Reading the mutations in a minibinder against holo-ACP synthase

The starting design is a helical protein of 86 residues that lays its first and fourth helices against a bacterial holo-[acyl-carrier-protein] synthase. The structures and outcomes described here come from computer prediction, and none has been tested in the laboratory.

Target sequence: MVVGVGIDICENDRISEMLGKYKERFLNRVFTPEEVSYCLKKKDPIPHLAARFAVKEAFIKALGMRRDLTISYRDVGLKGSEGKKDIHVTGKLAEMLETKTVSSVHFSISHARDYSNACVILERG

Starting binder sequence: LRELRHKYFDFKVFFQVSDHESPEFAKEVQKMAKSLYKLFKEIAGYIDSEEYDEKLAQLKELLKDPNADPFMIKYVINVLFEVAEN

In silico complex, binder last:
């Protein structure tokens, strides 16, 4: 049974602007070390970072937690390599998955020149 | 509506990257929230929501108090943006 759906569109230039403004603080406070390592290996890291940001937002929306004040974006992120990516969830967000009895998390990402997007689907049973 | 999305994005990132115990944090939150308030007010006529109207009034009052809790400001802004986006 689907118990949550979230979608997010992230403009690539927002990521670029935040990187310019905050540099390593942006990378290290918003993304996991695994996400940073993966994205920085790309010729153009920006769309890949934007897609991962969109995953975090889509996941938060799917859980109905947009109003929560204490969520860390590092508590949800992509892990793995091309073709074998999984969503890794920790902390408060992992606790909420248990509270809502979510058994499966599905996602998809896509990039374009100007934006990246993500969709997250939460299932029970 | 694009400018609102951009400023809200910047606001969210600011909370993630900032030292919440810094004296400058609350001042910058107030500055960013005042910019967001103007944009939320501009679109208010297109939003048919009692919750939006209540939160917009609440944000206005919070911004009059230089000692307002930055996290209460964030909560109110999160609600305003969620309602506006839906």
């Amino acid at each position: 049974m689907v118990v949550g759906v979230g979608i997010d569109i992230c403009e690539n230039d927002r990521i670029s602007e935040m990187l310019g403004k905050y540099k390593e603080r942006f990378l290290n406070r918003v993304f996991t070390p695994e996400e940073v390592s993966y994205c920085l290996k790309k010729k153009d890291p920006i769309p890949h970072l934007a897609a991962r940001f969109a995953v975090k937002e889509a996941f938060i929306k799917a859980l109905g937690m947009r109003r929560d004040l204490t969520i860390s974006y590092r508590d949800v992120g992509l892990k793995g390599s091309e073709g074998k990516k999984d969503i890794h969830v920790t902390g408060k967000l992992a606790e909420m998955l248990e509270t809502k009895t979510v058994s499966s998390v599905h996602f998809s990402i896509s990039h374009a020149r100007d934006y990246s997007n993500a969709c997250v689907i939460l299932e029970r049973g | 509506l694009r400018e609102l999305r951009h400023k809200y994005f910047d606001f969210k990132v600011f909370f993630q990257v900032s030292d919440h115990e810094s004296p400058e944090f609350a001042k910058e939150v107030q500055k960013m929230a005042k910019s967001l308030y103007k944009l939320f007010k501009e679109i208010a006529g297109y939003i048919d929501s009692e919750e939006y109207d209540e939160k917009l009034a609440q944000l206005k009052e919070l911004l009059k108090d230089p000692n307002a809790d930055p996290f209460m400001i964030k909560y109110v802004i999160n609600v305003l943006f969620e309602v506006a986006e839906n």

On helix 1, the binder's Phe9 and Val13 rest on a greasy target patch formed by Met18, Tyr22, Phe26 and Phe53, with salt bridges nearby. Helix 4 lies along the target loop that carries Arg66, Arg67 and Leu69. Every mutation is in the binder, and each mutant is compared with the parent sequence, the best design up to that point.

What happens when lysine 60 changes to glutamate? The mutation is predicted to be tolerated. Neither side chain makes lasting contact with the target from this spot on helix 3, which probably explains why reversing the charge matters so little.

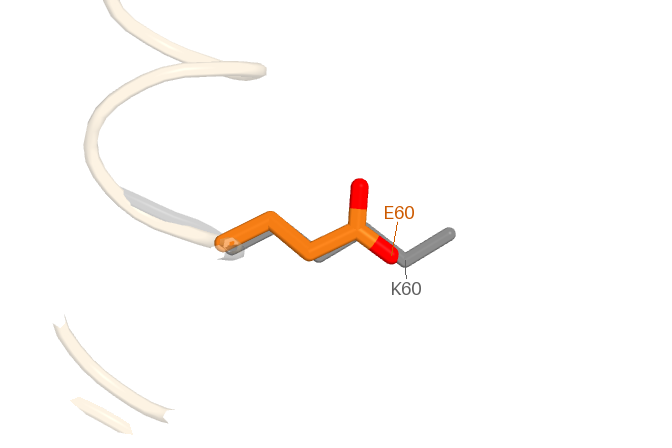
Lysine 60 to glutamate, with no target residue near enough to draw; close-ups show old side chains in gray, new ones in orange and target residues in blue. Throughout, dashed lines are the polar contacts of just the one model drawn; the description keeps to bonds found in a majority of the models.

How does the binder fare with arginine 2 to tyrosine, glutamine 16 to arginine and serine 18 to glutamate? The result is a large predicted loss. Tyr2 gives up salt bridges to target Glu11 and Asp13. Arg16 trades contact with target Val30 for hydrogen bonds to Arg29 and Ser72, while Glu18, in the loop after helix 1, pairs with target Arg25. The new bonds apparently fail to compensate, though no single mutation can be blamed.

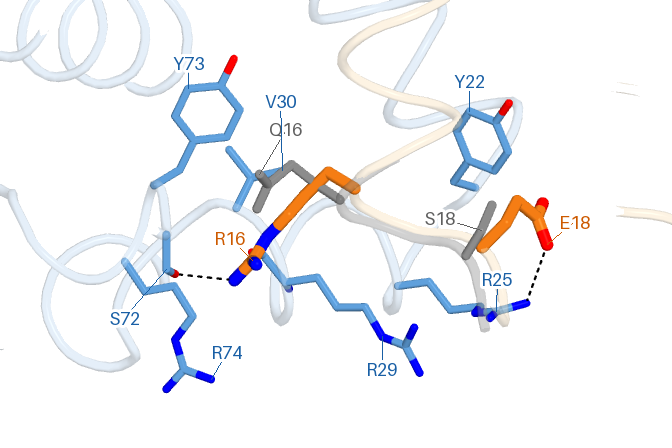
Glutamine 16 to arginine and serine 18 to glutamate, near target Arg25, Arg29, Val30, Ser72 and Tyr73.

What about glutamate 82 to asparagine, on helix 4? Computed binding goes down. Glu82 lies against target Arg66 and forms a salt bridge with Arg67, whereas Asn82 touches and hydrogen-bonds to Arg66 alone. This comparison by itself cannot show whether charge, shape or something else is responsible.

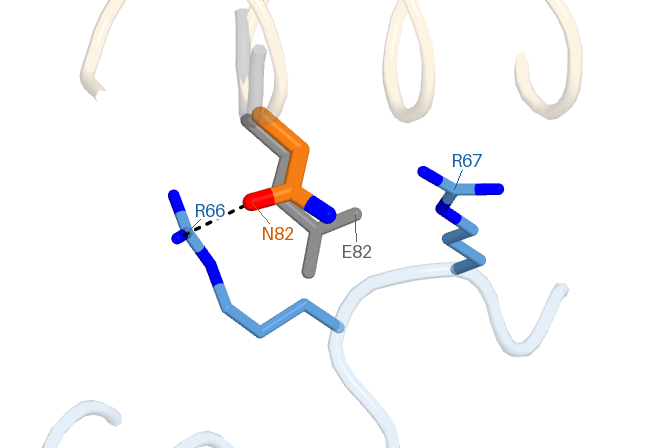
Glutamate 82 to asparagine, beside target Arg66 and Arg67.

Suppose valine 17, at the end of helix 1, changes to tryptophan? This mutant is expected to be a much weaker binder. Valine sits against target Tyr22, with backbone hydrogen bonds to Arg25 and Arg29. Tryptophan touches all three, but the bond to Arg25 disappears and the binder's Val13 leaves Tyr22. The bulky ring may disturb a close fit.

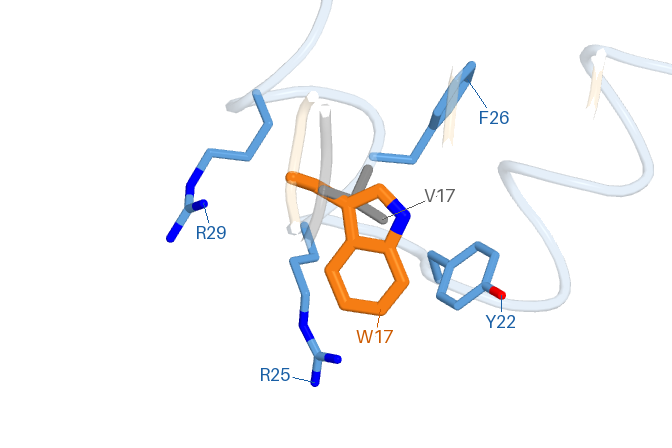
Valine 17 to tryptophan, among target Tyr22, Arg25, Phe26 and Arg29.

How does glutamate 82 to glutamine turn out? Computed binding is about unchanged. Glutamine keeps glutamate's length, lies against both target Arg66 and Arg67, and replaces the salt bridge to Arg67 with a hydrogen bond. A negative charge therefore seems dispensable here.

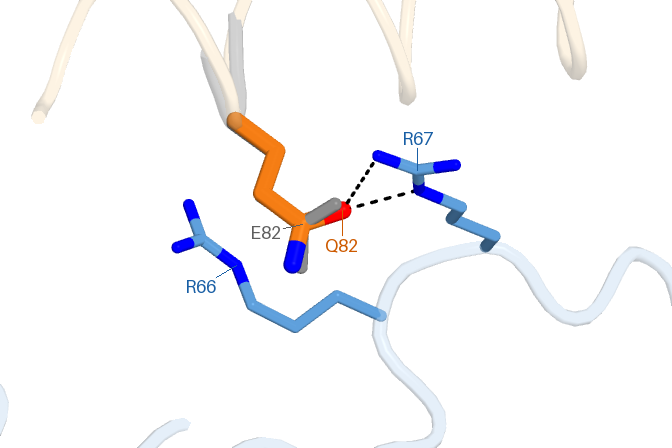
Glutamate 82 to glutamine, beside target Arg66 and Arg67.

And valine 17 to alanine? It is predicted to be damaging, though less so than tryptophan. Alanine still reaches target Tyr22 and keeps the backbone bond to Arg25, but loses the one to Arg29. With both a larger and a smaller residue faring worse, the site seems to suit something of valine's size.

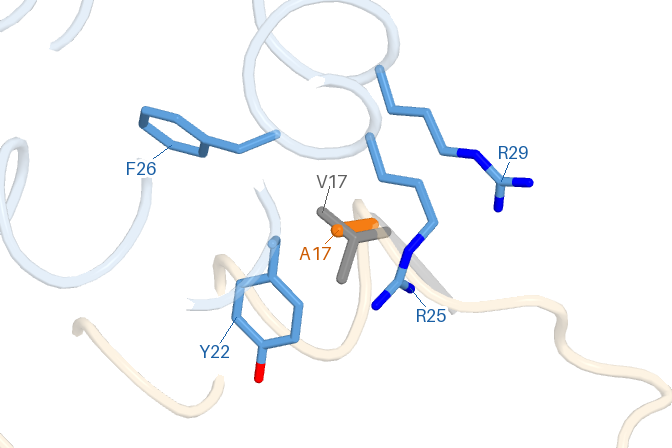
Valine 17 to alanine, among target Tyr22, Arg25, Phe26 and Arg29.

What follows from serine 18 to glycine? The predicted effect is neutral. Serine only grazes target Arg29, and glycine has similarly faint contact with Arg25 and Arg29, so this loop side chain probably contributes little. The parent sequence is still the starting design.

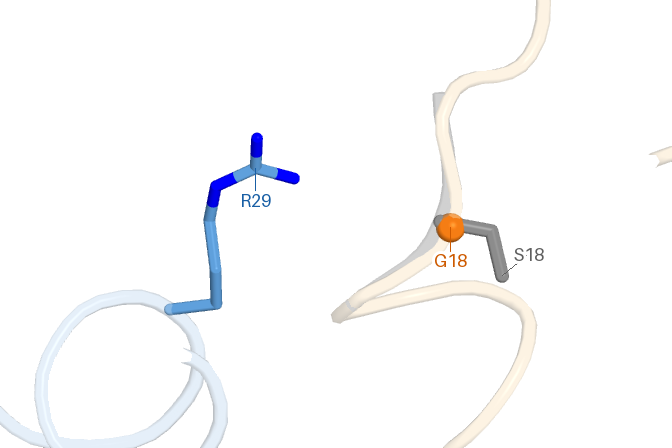
Serine 18 to glycine, near target Arg29.

What if arginine 2 to glutamate, lysine 12 to arginine and valine 17 to arginine arrive together? Computed binding falls sharply, and the mutant cannot be placed reliably on the target, so its contacts are unknown. In the parent sequence, Arg2 pairs with target Glu11 and Asp13, Lys12 pairs with Glu57, and Val17 lies by Arg25 and Arg29. Like charges could repel at positions 2 and 17, but that is conjecture.

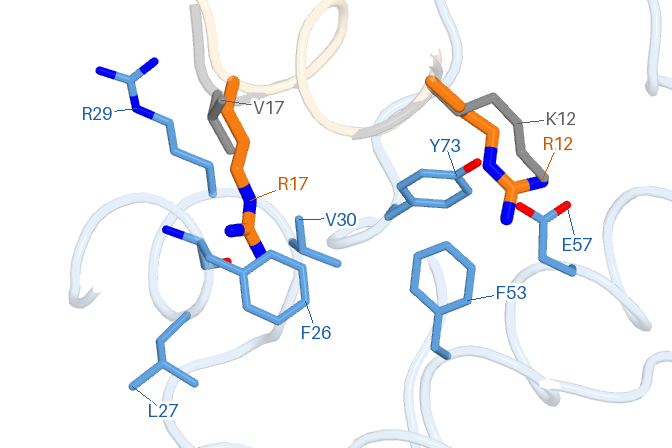
Valine 17 to arginine and lysine 12 to arginine, laid onto the parent's pose near target Phe26, Arg29, Phe53, Glu57 and Tyr73.

Where do lysine 12 to alanine, tyrosine 75 to glutamate and valine 79 to alanine lead? They bring a predicted loss. Ala12 cannot form the salt bridge to target Glu57. On helix 4, Glu75 keeps tyrosine's contact with target Leu69 but not with Arg67, while Ala79 still touches Arg67 as valine did. Any of these changes could contribute.

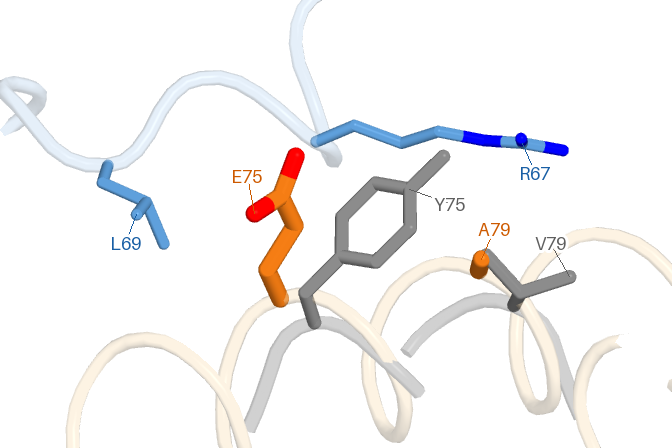
Tyrosine 75 to glutamate and valine 79 to alanine, by target Arg67 and Leu69.

What does valine 13 to serine do? It is predicted to be severely damaging. Valine nestles among target Met18, Tyr22 and Phe26, while serine reaches only Met18. A small polar group probably leaves this hydrophobic patch poorly covered, and a new salt bridge from binder Glu85 to target Lys61 does not rescue it.

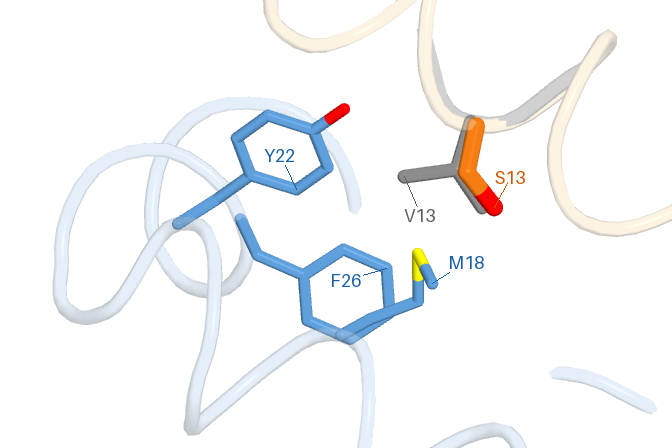
Valine 13 to serine, facing target Met18, Tyr22 and Phe26.

How about phenylalanine 15 to tryptophan, lysine 74 to glycine and glutamate 85 to methionine? The combination is predicted to be advantageous and becomes the parent sequence. Phe15 had no stable contact, but Trp15 reaches from helix 1 to lie against target Leu69 and hydrogen-bond to its backbone. Gly74 largely withdraws from Leu69, and Met85 abandons a salt bridge with target Arg66. Tryptophan, with its broad ring and hydrogen-bond donor, is a plausible source of the gain, but it is not tested alone.

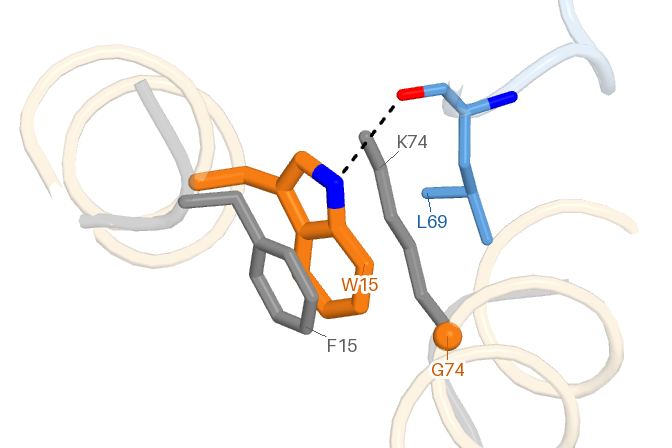
Lysine 74 to glycine and phenylalanine 15 to tryptophan, around target Leu69.

What comes of asparagine 78 to alanine, on helix 4? This is a predicted gain, and it is carried forward in the parent sequence. Asparagine hydrogen-bonded to the backbone of target Arg66; alanine instead fits against Arg67 and Leu69. The binder's Phe11 now meets Leu69 too, and its Phe71 moves from Leu69 to Thr70. A small, nonpolar, helix-favoring residue may let the target loop settle more snugly.

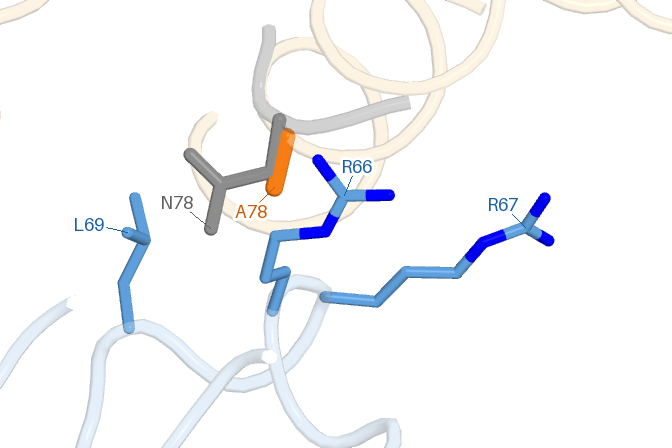
Asparagine 78 to alanine, against target Arg66, Arg67 and Leu69.

What is the effect of phenylalanine 14 to leucine, alanine 33 to glycine and aspartate 65 to asparagine? Computed binding drops. Position 14 only brushes target Tyr22 before and after, and the other two have no lasting target contact, so direct contacts do not explain the result. Glycine might loosen helix 2, and the binder's Ala78 does lose touch with target Arg67.

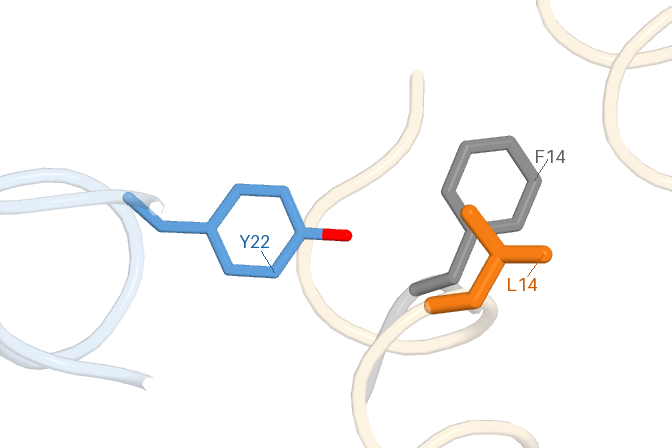
Phenylalanine 14 to leucine, near target Tyr22.

What happens with lysine 12 to tyrosine? The mutant is expected to bind far more weakly. The salt bridge to target Glu57 gives way to contact with Tyr73, and the binder shifts, separating its Val13 from target Phe53 and its Gln16 from Val30 and Ile71. Lost charge and added bulk probably both count.

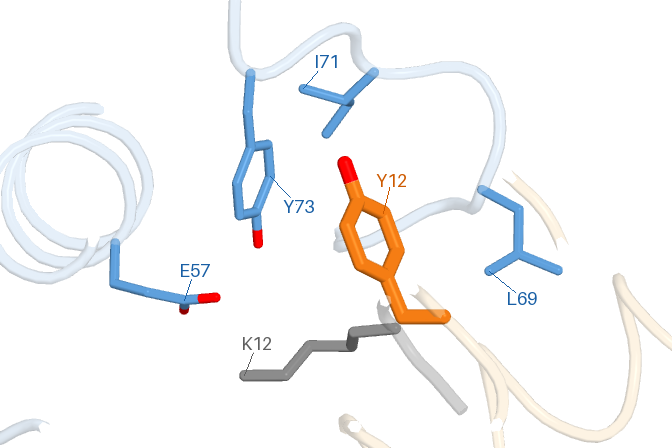
Lysine 12 to tyrosine, among target Glu57, Leu69, Ile71 and Tyr73.

How do phenylalanine 11 to leucine, phenylalanine 14 to tryptophan and asparagine 86 to histidine fare? Together they are predicted to be damaging. Leu11 still meets target Leu69, Trp14 skims Tyr22 as phenylalanine did, and the terminal His86 loses only a faint contact with Arg66. These small differences offer no clear explanation.

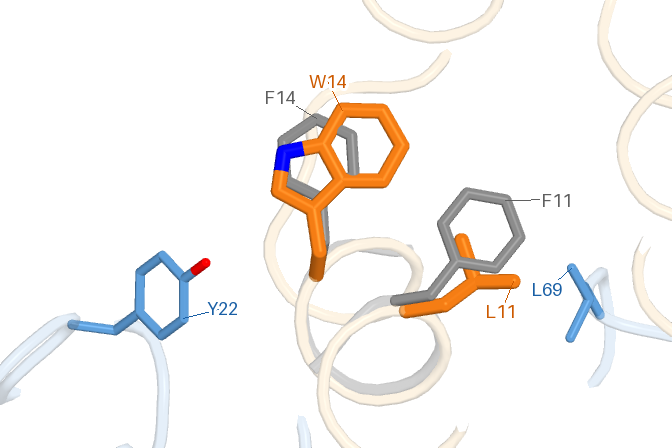
Phenylalanine 11 to leucine and phenylalanine 14 to tryptophan, near target Leu69 and Tyr22.

What of glutamate 82 to leucine? It is predicted to be tolerated, and the parent sequence stands. By now Glu82 forms salt bridges with both target Arg66 and Arg67, while leucine simply rests against Arg66. Charge again looks optional. Asparagine also touched only Arg66, in an earlier parent, and the contacts leave it unclear why that mutant did worse.

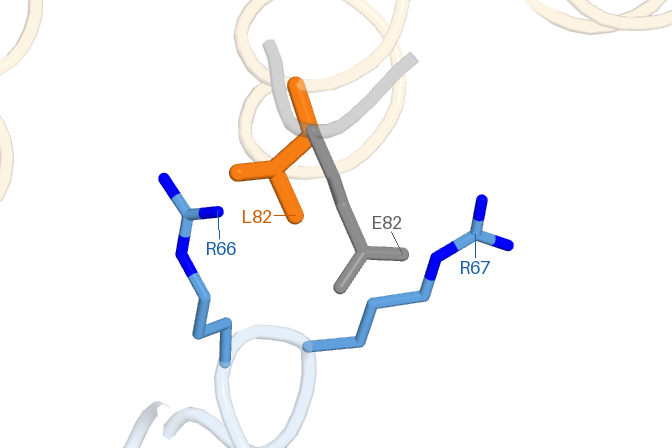
Glutamate 82 to leucine, beside target Arg66 and Arg67.

And if lysine 12 changes to asparagine? The mutant is expected to be a weaker binder. Asn12 hydrogen-bonds to target Glu57 and Tyr73, but these neutral bonds seem a poor substitute for the salt bridge. Together with the tyrosine result, this suggests that Glu57 prefers a long, positively charged partner.

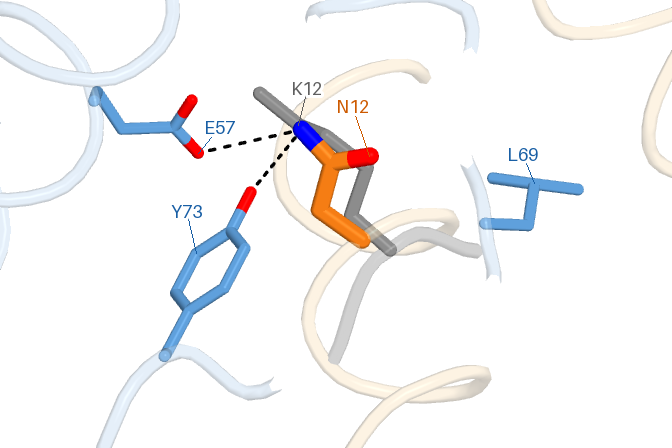
Lysine 12 to asparagine, near target Glu57, Leu69 and Tyr73.

The best design overall carries phenylalanine 15 to tryptophan, lysine 74 to glycine, asparagine 78 to alanine and glutamate 85 to methionine. It is predicted to bind better than the starting design, with a confidently modelled interface.

Final binder sequence: LRELRHKYFDFKVFWQVSDHESPEFAKEVQKMAKSLYKLFKEIAGYIDSEEYDEKLAQLKELLKDPNADPFMIGYVIAVLFEVAMN

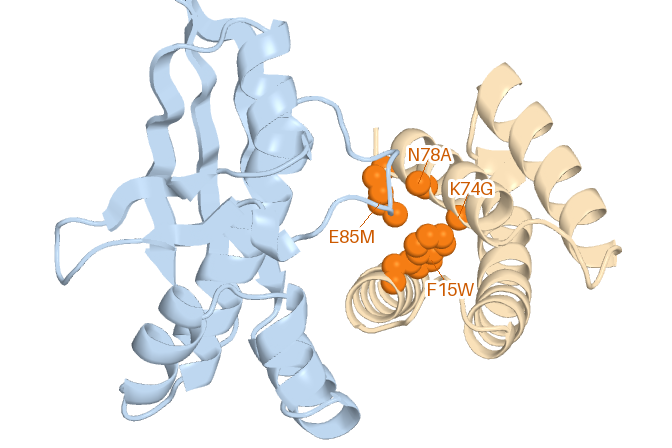
The final complex, with the target in pale blue, the binder in pale orange and side chains that differ from the start as orange spheres.

For this target, the predictions favor a binder whose first helix covers the patch of Met18, Tyr22, Phe26 and Phe53, with a hydrophobic residue such as valine at binder position 13 and a medium-sized one at 17. They favor lysine at 12, facing target Glu57. Binder Arg2, Phe9 and Gln16 also sit in the interface, although none is tested alone.

Along the target loop from Arg66 to Leu69, the predictions favor alanine over asparagine at binder position 78 and, less certainly, tryptophan at 15. Position 82 accepts glutamate, glutamine or leucine, and positions 18 and 60 each tolerate a change. They argue against serine at 13, very large or very small residues at 17, asparagine at 82, and giving up the positive charge at 12, even in exchange for new hydrogen bonds.